# Reading a nanobody interface edit by edit

The target is the GSKIP domain-containing protein from Smittium megazygosporum.

Target sequence: MQDLNEELENSLKDHSYGILGYRILQSDKESSPRAYVDLLEGVTLLLQISIRGYNTVEIESNGTDNAATGKIKVGSTYESLTALLRQNSGGFREKMYTELYSALEKVKNE

Starting nanobody, numbered sequentially along the chain: QVQLVESGGGLVQAGGSLRLSCAASGITISIYHVGWYRQAPGKERELVAGIDDGGDYTYYADSVKGRFTISRDNAKNTVYLQMNSLKPEDTAVYYCAAILSFYSEYGYWGQGTQVTVSS

A model of the two together, with the target as the first chain:
């Protein structure tokens, strides 16, 4: 069963180690689900999930770090939320680095 | 059906080299984080190397640093462990595992490949 709203929420929860937070938007019946995601850099992305993957619809910034805003590509589609965040957030990459060992160390085989 | 299949193990003299492969089917390995693990007889399984989905960050256990290199070839849906300067204490069954998320409790695991290093 393909439920893009559930997939979006589960994916965002799975990436909470590397973002400030998120807010999932109420989708109408014909549109792809969307969420605001607050990056560690102080930039907010409007994300969208579809059967093609994840893309950034819009970028919001309070002007604190214009270099980070200028490097984010609107409209690019990524096969996973991890790929999108890794490409667009240095803060997320730093958290990935510190979490890689811990995550792999605890994986159960049964 | 998801499968990870390790290959490239065998018998090698100390000081030699082997390259292990972890070939994936049923998933696209490029969105997974992958670890190589080993388990020697009578010991617990240990993580020896790890790589993130993008290949930007790697982990190595102290016992293998400078000798082992993890890498990925996403076009072949495969992750490698290059093992150089092998020692008898590297003798073990080597496994790969893949996880989608750092919060994953379970991952996909291969069945293992034996590496035996003789003195």
């Amino acid at each position: 069963m393909q439920d893009l709203n559930e997939e979006l929420e589960n994916s965002l929860k799975d990436h909470s180690y590397g973002i400030l937070g998120y807010r999932i938007l109420q989708s109408d019946k014909e549109s792809s689900p969307r969420a605001y995601v607050d990056l560690l850099e102080g930039v907010t992305l409007l994300l969208q999930i579809s059967i093609r993957g994840y893309n950034t619809v819009e970028i919001e910034s309070n002007g604190t770090d214009n270099a980070a805003t200028g490097k984010i590509k609107v409209g690019s589609t990524y096969e996973s939320l991890t790929a999108l965040l890794r490409q667009n957030s240095g803060g997320f990459r730093e958290k990935m680095y510190t979490e890689l060992y811990s995550a792999l160390e605890k994986v159960k085989n049964e | 059906q998801v499968q990870l299949v390790e290959s490239g193990g065998g018998l090698v003299q100390a000081g030699g080299s082997l390259r292990l492969s972890c070939a994936a089917s049923g998933i696209t390995i490029s969105i997974y984080h992958v670890g190589w693990y080993r388990q020697a007889p009578g010991k617990e399984r240990e993580l020896v190397a790890g790589i993130d989905d993008g290949g930007d960050y790697t982990y190595y256990a102290d016992s293998v640093k400078g000798r082992f290199t993890i890498s990925r070839d996403n076009a072949k849906n495969t992750v490698y462990l290059q093992m150089n300067s092998l020692k008898p204490e590297d003798t073990a069954v080597y496994y790969c595992a893949a996880i989608l998320s750092f919060y994953s409790e379970y991952g996909y695991w291969g069945q293992g490949t034996q590496v035996t290093v003789s003195s």

All structures and binding effects here are model predictions, so experiments might tell a different story.

## CDR2 and the target's helices

The first variant makes the edit Gly50→Ile in the binder's CDR2. The starting design cannot be placed reliably on the target, so the glycine has no contacts to report. The variant is expected to be a stronger binder and becomes the baseline. Ile50 rests against target Leu100, Tyr101 and Leu104, a hydrophobic helix face. A branched, greasy side chain probably supplies an anchor that glycine cannot.

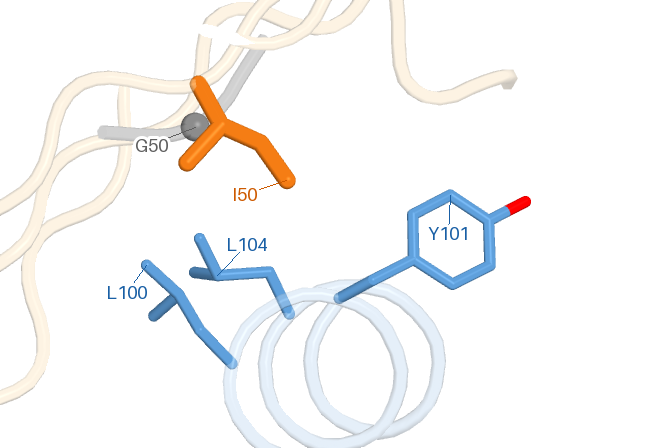
Gly50→Ile beside target Leu100, Tyr101 and Leu104, with the old residue gray, the new one orange and the target's residues blue. Here and below, any dashes link polar atoms that lie close in one sampled model; the text follows the consensus of the predictions, so the two can differ.

Asp52→Glu lengthens an acid that only grazes target Arg86, Met96, Tyr97 and Leu100. The score is essentially unchanged, so the baseline stays. Glu52 forms a salt bridge with target Arg86 and leans on Leu100, while binder Tyr37 picks up target Leu104. Extra contacts do not necessarily add up to a gain.

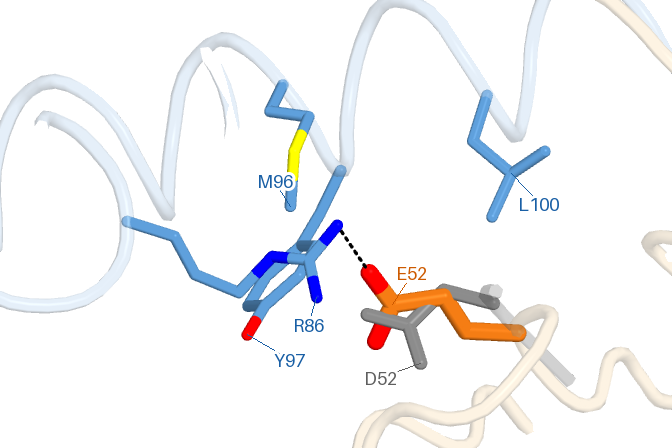
Asp52→Glu with target Arg86, Met96, Tyr97 and Leu100.

Next, Tyr57→Phe comes with Glu105→Asp in CDR3. The tyrosine lies against target Tyr97 and Leu100, and the glutamate just reaches target Glu110. This variant is about level with the baseline and is not kept. Phe57 holds both partners, suggesting that the ring matters more than the hydroxyl, while Asp105 has no lasting contact. Binder Asp52 and Asp56 gain contacts with target Arg86, and binder Leu47 loses target Glu105.

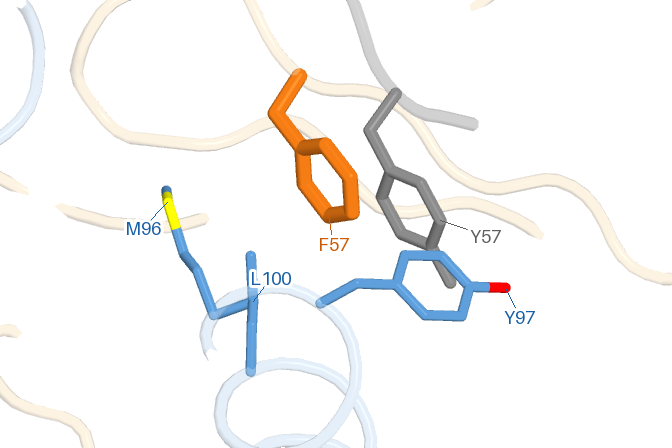
Tyr57→Phe near target Met96, Tyr97 and Leu100.

Asp53→Leu and Tyr59→Phe change an acid bridged to target Arg86 and a ring resting on target Tyr101. The pair is inferior by the score and is dropped. No dependable pose emerges. Losing the charge partner of an arginine is a plausible cause, but the two edits cannot be separated here.

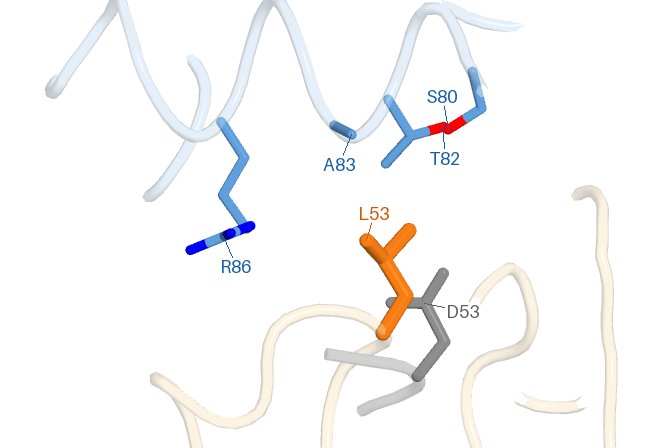
Asp53→Leu with target Ser80, Thr82, Ala83 and Arg86.

Another variant combines Asp56→Arg with Tyr59→Ile. Binder Asp56 also pairs with target Arg86, and Tyr59 sits on target Tyr101. A weaker binder is expected, so the baseline stands. Placement on the target is again uncertain. The new arginine may repel target Arg86, though the isoleucine could contribute too.

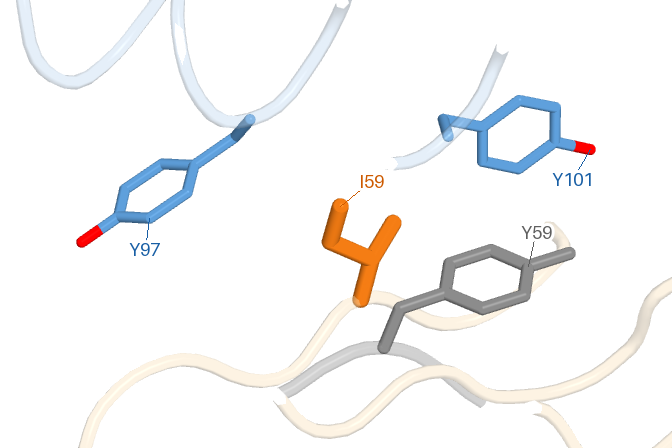
Tyr59→Ile beside target Tyr97 and Tyr101.

## CDR3 at the rim of the site

Tyr103→Trp enlarges a binder ring that lies against target Asp14. Predicted binding hardly moves, and the tyrosine stays. Trp103 finds no consistent partner, while binder Asp52 gains a salt bridge to target Arg86. The Asp14 contact may be dispensable, or the two changes may cancel.

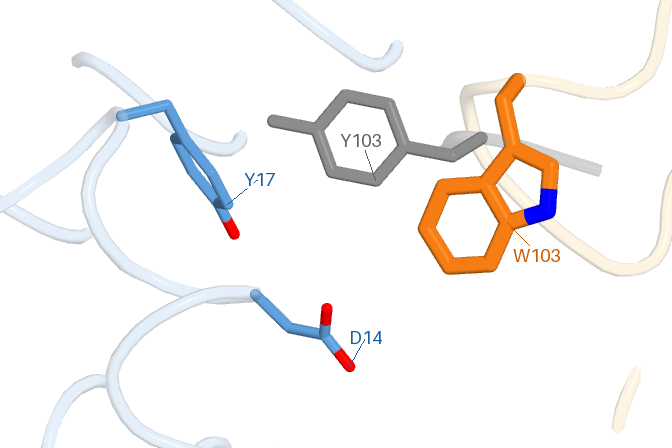
Tyr103→Trp near target Asp14 and Tyr17.

Tyr106→Asp replaces a ring that only brushes Glu110, the target's terminal residue. The variant is superior by the score and takes over as the baseline. Asp106 makes no persistent contact with the target, so the contacts do not explain the gain.

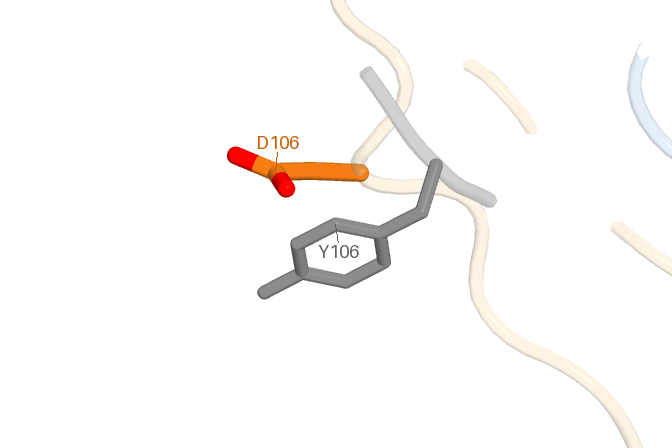
Tyr106→Asp, with the old binder laid onto the new pose and no target residue close enough to draw.

## CDR1 and its neighboring loops

Thr28→Ser, Ile50→Gly and Gly54→Glu arrive together. Thr28 skims target Glu79, Gly54 skims target Arg86, and Ile50 sits on target Leu100, Tyr101 and Leu104. The result is expected to be a far weaker binder and is discarded. Like the starting design, which also has Gly50, it lacks a trustworthy pose. Removal of the hydrophobic anchor is the leading suspect, although this variant does not isolate it.

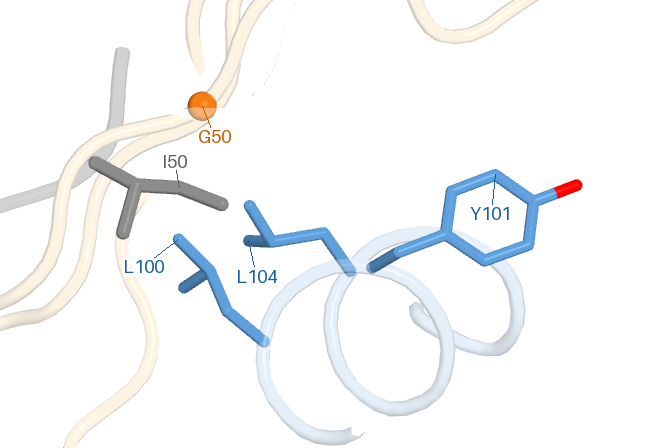
Ile50→Gly with target Leu100, Tyr101 and Leu104.

The next edits are His33→Asn, Phe102→Ile and Tyr103→Asn. His33 touches target Met96 and Leu100, Phe102 spans target Tyr17, Met96, Glu99, Leu100 and Ala103, and Tyr103 meets target Asp14. By the score this combination is inferior, and it is set aside. The pose shifts: Asn33 keeps only target Leu100, Ile102 keeps target Glu99 and Leu100, and Asn103 has no stable partner. Binder Leu47 also loses target Glu105. Replacing three rings at once probably leaves too little surface against the target.

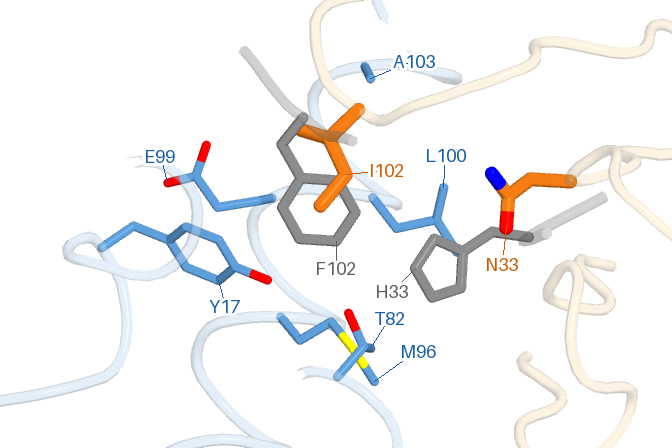
Phe102→Ile and His33→Asn among target Tyr17, Met96, Glu99, Leu100 and Ala103.

On its own, Tyr103→Leu swaps the ring on target Asp14 for an aliphatic side chain. Binding is predicted to weaken, so the edit is not kept. Leu103 still touches target Asp14, while binder Phe102 loses target Ala103. Since tryptophan gives up Asp14 at no apparent cost, that contact cannot explain the result. An aromatic residue here may instead help shape the loop.

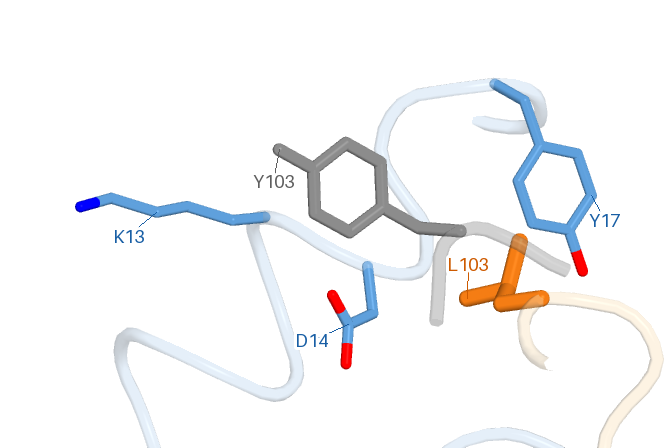
Tyr103→Leu beside target Lys13, Asp14 and Tyr17.

Ile31→Asp puts a charge on a CDR1 position that rests against target Glu79 and Ser80. This variant is inferior by the score, and the baseline holds. Asp31 has no regular contact and the pose moves. Binder Tyr37 loses target Lys108, binder Asp56 loses its bridge to target Arg86, and binder Phe102 loses target Ala103. Repulsion from target Glu79 could be what displaces the nanobody.

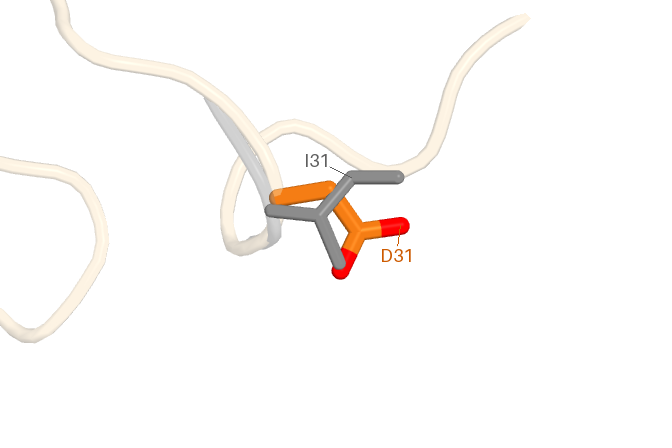
Ile31→Asp, with the old binder laid onto the new pose and no target residue near enough to show.

## Around target Arg86 and the C-terminal helix

Gly54→Trp and Tyr57→Trp bring two large rings into CDR2. The glycine scarcely reaches target Arg86, while the tyrosine lies on target Tyr97 and Leu100. The variant is expected to be a stronger binder, and both edits enter the baseline. Trp54 covers target Ala83, Arg86 and Gln87, and Trp57 retains the tyrosine's partners, although binder Asp56 gives up its salt bridge to target Arg86. Indole rings pack well against both arginine and hydrophobic side chains, so added buried surface is a likely reason. Neither edit can take the credit alone.

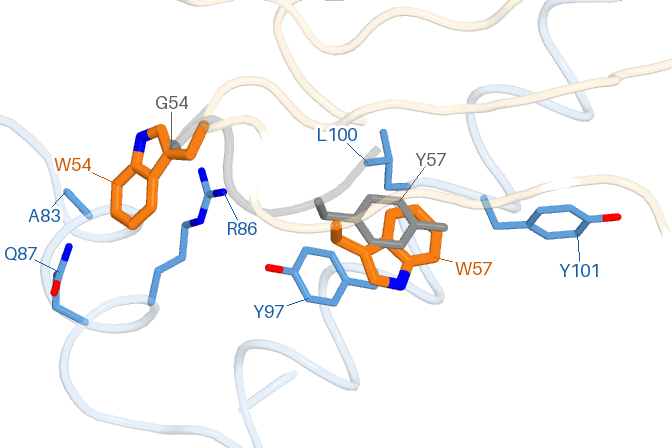
Gly54→Trp and Tyr57→Trp with target Ala83, Arg86, Gln87, Tyr97, Leu100 and Tyr101.

In CDR3, Phe102→Ile is paired with Asp106→Tyr. Phe102 now contacts target Tyr17, Met96, Glu99 and Leu100, and Asp106 has no settled partner. The pair is superior by the score and is carried forward. Ile102 keeps all those partners except Met96, and Tyr106 lies against target Lys108 and Glu110. Binder Glu105 gains a salt bridge and a backbone-to-backbone hydrogen bond with target Lys108, which binder Tyr37 lets go, and binder Ile99 reaches target Val107. CDR3 seems to sit more closely along the helix end. Removing Tyr106 helped earlier, so its effect may depend on the rest of the binder.

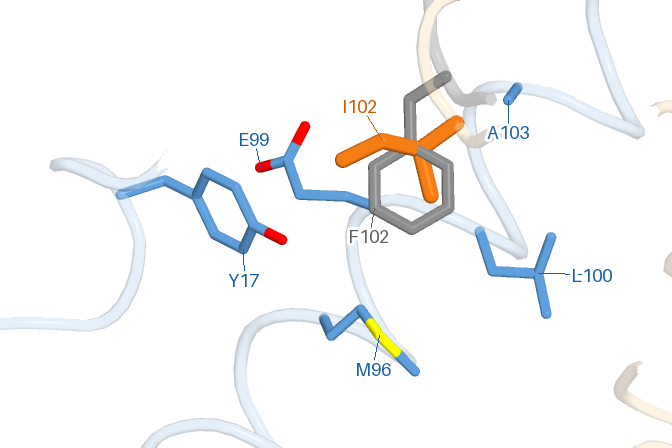
Phe102→Ile among target Tyr17, Met96, Glu99, Leu100 and Ala103.

Thr28→Ser now appears alone, at a binder position with no sustained target contact. The score is about the same, and threonine is retained. Serine makes no lasting contact either, which suggests that this edit was a bystander when it accompanied Ile50→Gly and Gly54→Glu.

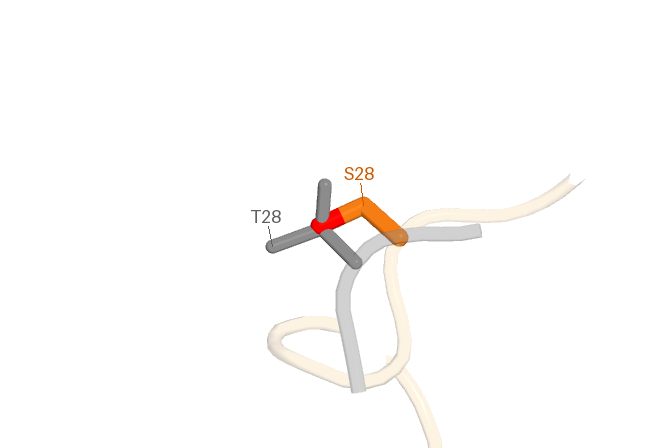
Thr28→Ser, with no target residue close enough to draw.

Tyr59→Ser and Glu105→Asp shorten two side chains. The tyrosine rests on target Tyr101, and the glutamate holds target Lys108 through packing, a salt bridge and a backbone hydrogen bond. Expected binding is comparable, so the baseline is unchanged. Ser59 only grazes target Tyr101, and Asp105 keeps just the backbone bond. Neither original side chain appears essential in this setting.

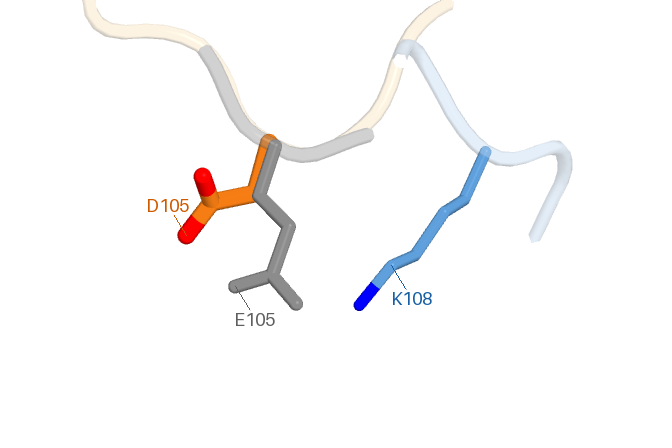
Binder Glu105→Asp beside target Lys108.

Gly35→Tyr comes with Ile102→His. The glycine, in CDR1, lightly touches target Leu104, while the isoleucine nestles against target Tyr17, Glu99 and Leu100. This variant is far inferior by the score and is rejected. It has no reliable pose to inspect. Tyrosine may crowd the helix where glycine left room, and histidine may be too polar for its partly hydrophobic surroundings.

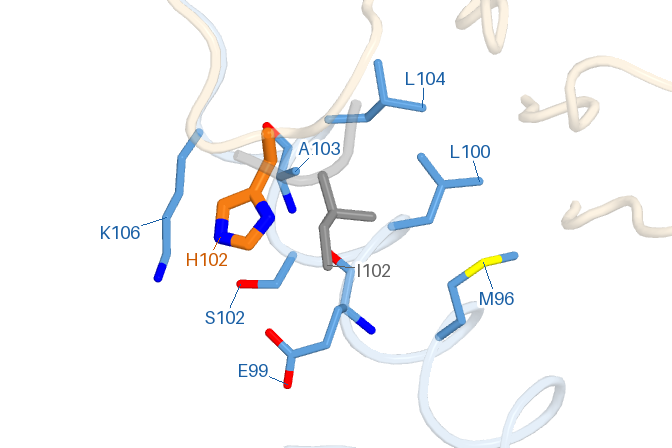
Ile102→His, with the variant laid onto the baseline's pose, near target Met96, Glu99, Leu100, Ala103 and Leu104.

The next variant carries Asp52→Leu, Ile102→Ala and Tyr103→Arg. In the baseline, Asp52 bridges to target Arg86 and Ile102 contacts target Tyr17, Glu99 and Leu100. Tyr103 rests on target Asp14 and hydrogen-bonds to its backbone. A much weaker binder is expected, and none of the edits is kept. The model cannot settle on a pose, plausibly because a charge pair, hydrophobic bulk and an aromatic ring all disappear together.

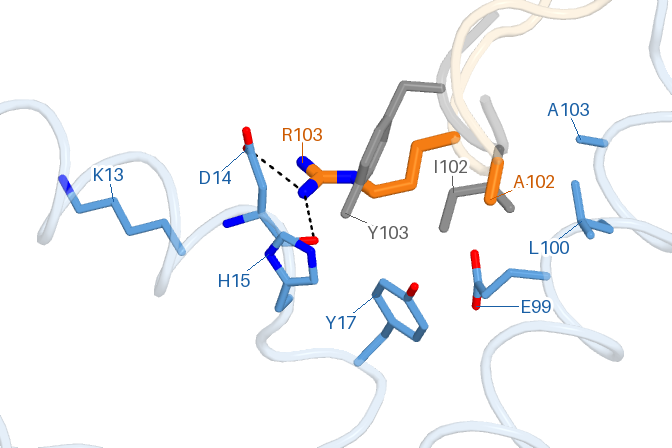
Ile102→Ala and Tyr103→Arg near target Asp14, Tyr17, Glu99 and Leu100.

Asp52→Ala and Tyr59→Phe alter the acid paired with target Arg86 and the ring on target Tyr101. The variant is inferior by the score, leaving the baseline in place. Phe59 retains its contact, but Ala52 merely brushes target Leu100, and binder Asp53 loses its own bridge to target Arg86. Binder Trp54 trades target Ala83 for Met96, and binder Ile99 gains target Ala103. The lost charge pairing is the likelier cause, given that position 59 has tolerated serine, though neither edit is tested alone.

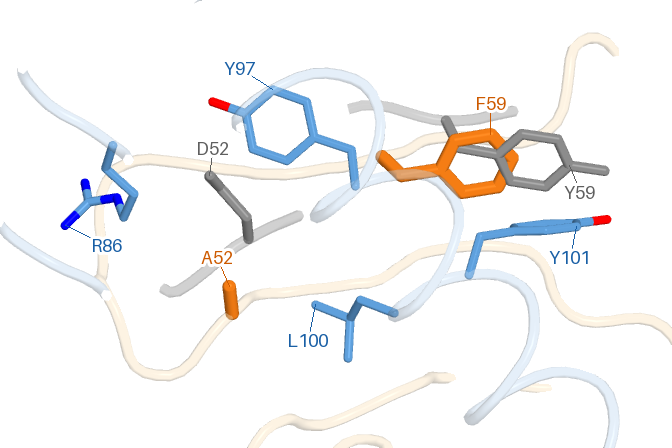
Asp52→Ala and Tyr59→Phe with target Arg86, Tyr97, Leu100 and Tyr101.

Ser101→Asp, Tyr106→Gly and Gly107→Ala all fall in CDR3. Ser101 has no consistent partner, Tyr106 lies on target Lys108 and Glu110, and Gly107 shares a backbone hydrogen bond with target Lys108. The variant is expected to be a stronger binder and becomes the baseline. Ala107 sits against target Val107 and makes a backbone hydrogen bond to target Glu110, which Gly106 only skims. Asp101 remains without a steady partner. Binder Tyr37 regains target Lys108, while binder Glu105 loses its bonds to that lysine and binder Ile99 leaves target Val107. The loop may fit the target's end better this way, but the contribution of each edit is unknown.

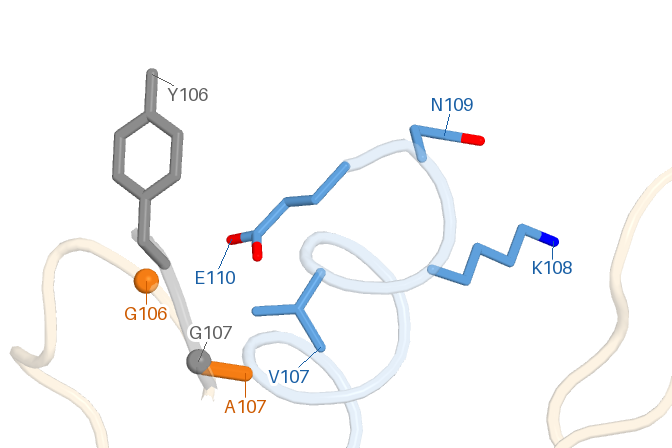
Tyr106→Gly and Gly107→Ala beside target Val107, Lys108, Asn109 and Glu110.

## The whole interface

This last baseline is the best design overall and is expected to be a far stronger binder than the start, with a confidently predicted interface. It carries Gly50→Ile, Gly54→Trp, Tyr57→Trp, Ser101→Asp, Phe102→Ile, Tyr106→Gly and Gly107→Ala.

Final nanobody: QVQLVESGGGLVQAGGSLRLSCAASGITISIYHVGWYRQAPGKERELVAIIDDWGDWTYYADSVKGRFTISRDNAKNTVYLQMNSLKPEDTAVYYCAAILDIYSEGAYWGQGTQVTVSS

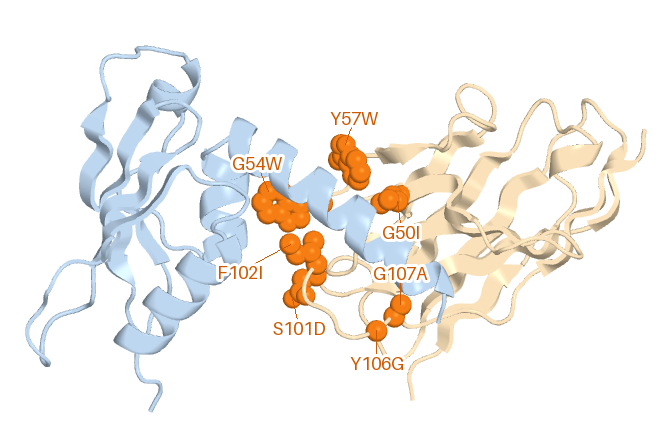
The final complex, with the target pale blue, the binder pale orange and the side chains that differ from the start as orange spheres.

The predictions favor, above all, hydrophobic cover for the helix face formed by target Tyr97, Leu100, Tyr101 and Leu104. Binder Ile50 has the clearest support as an anchor, surrounded by binder His33, Tyr37, Leu47, Trp57, Tyr59 and Ile99. A sizeable hydrophobic residue at binder position 102 extends that cover toward target Tyr17.

Around target Arg86, they favor acids at binder positions 52 and 53, with a broad ring at 54. At the target's tail, small residues at binder positions 106 and 107 feature in the best design, while framework Tyr37, Arg45 and Trp109 gather around target Lys108. Binder position 103 fares best with an aromatic side chain.

The predictions argue against glycine at binder position 50, an acid at 31 near target Glu79, and leucine at 103. With less certainty, because the edits come in groups, they also disfavor removing the acids or adding positive charge near target Arg86, a bulky residue at binder position 35, and a tiny or polar one at 102.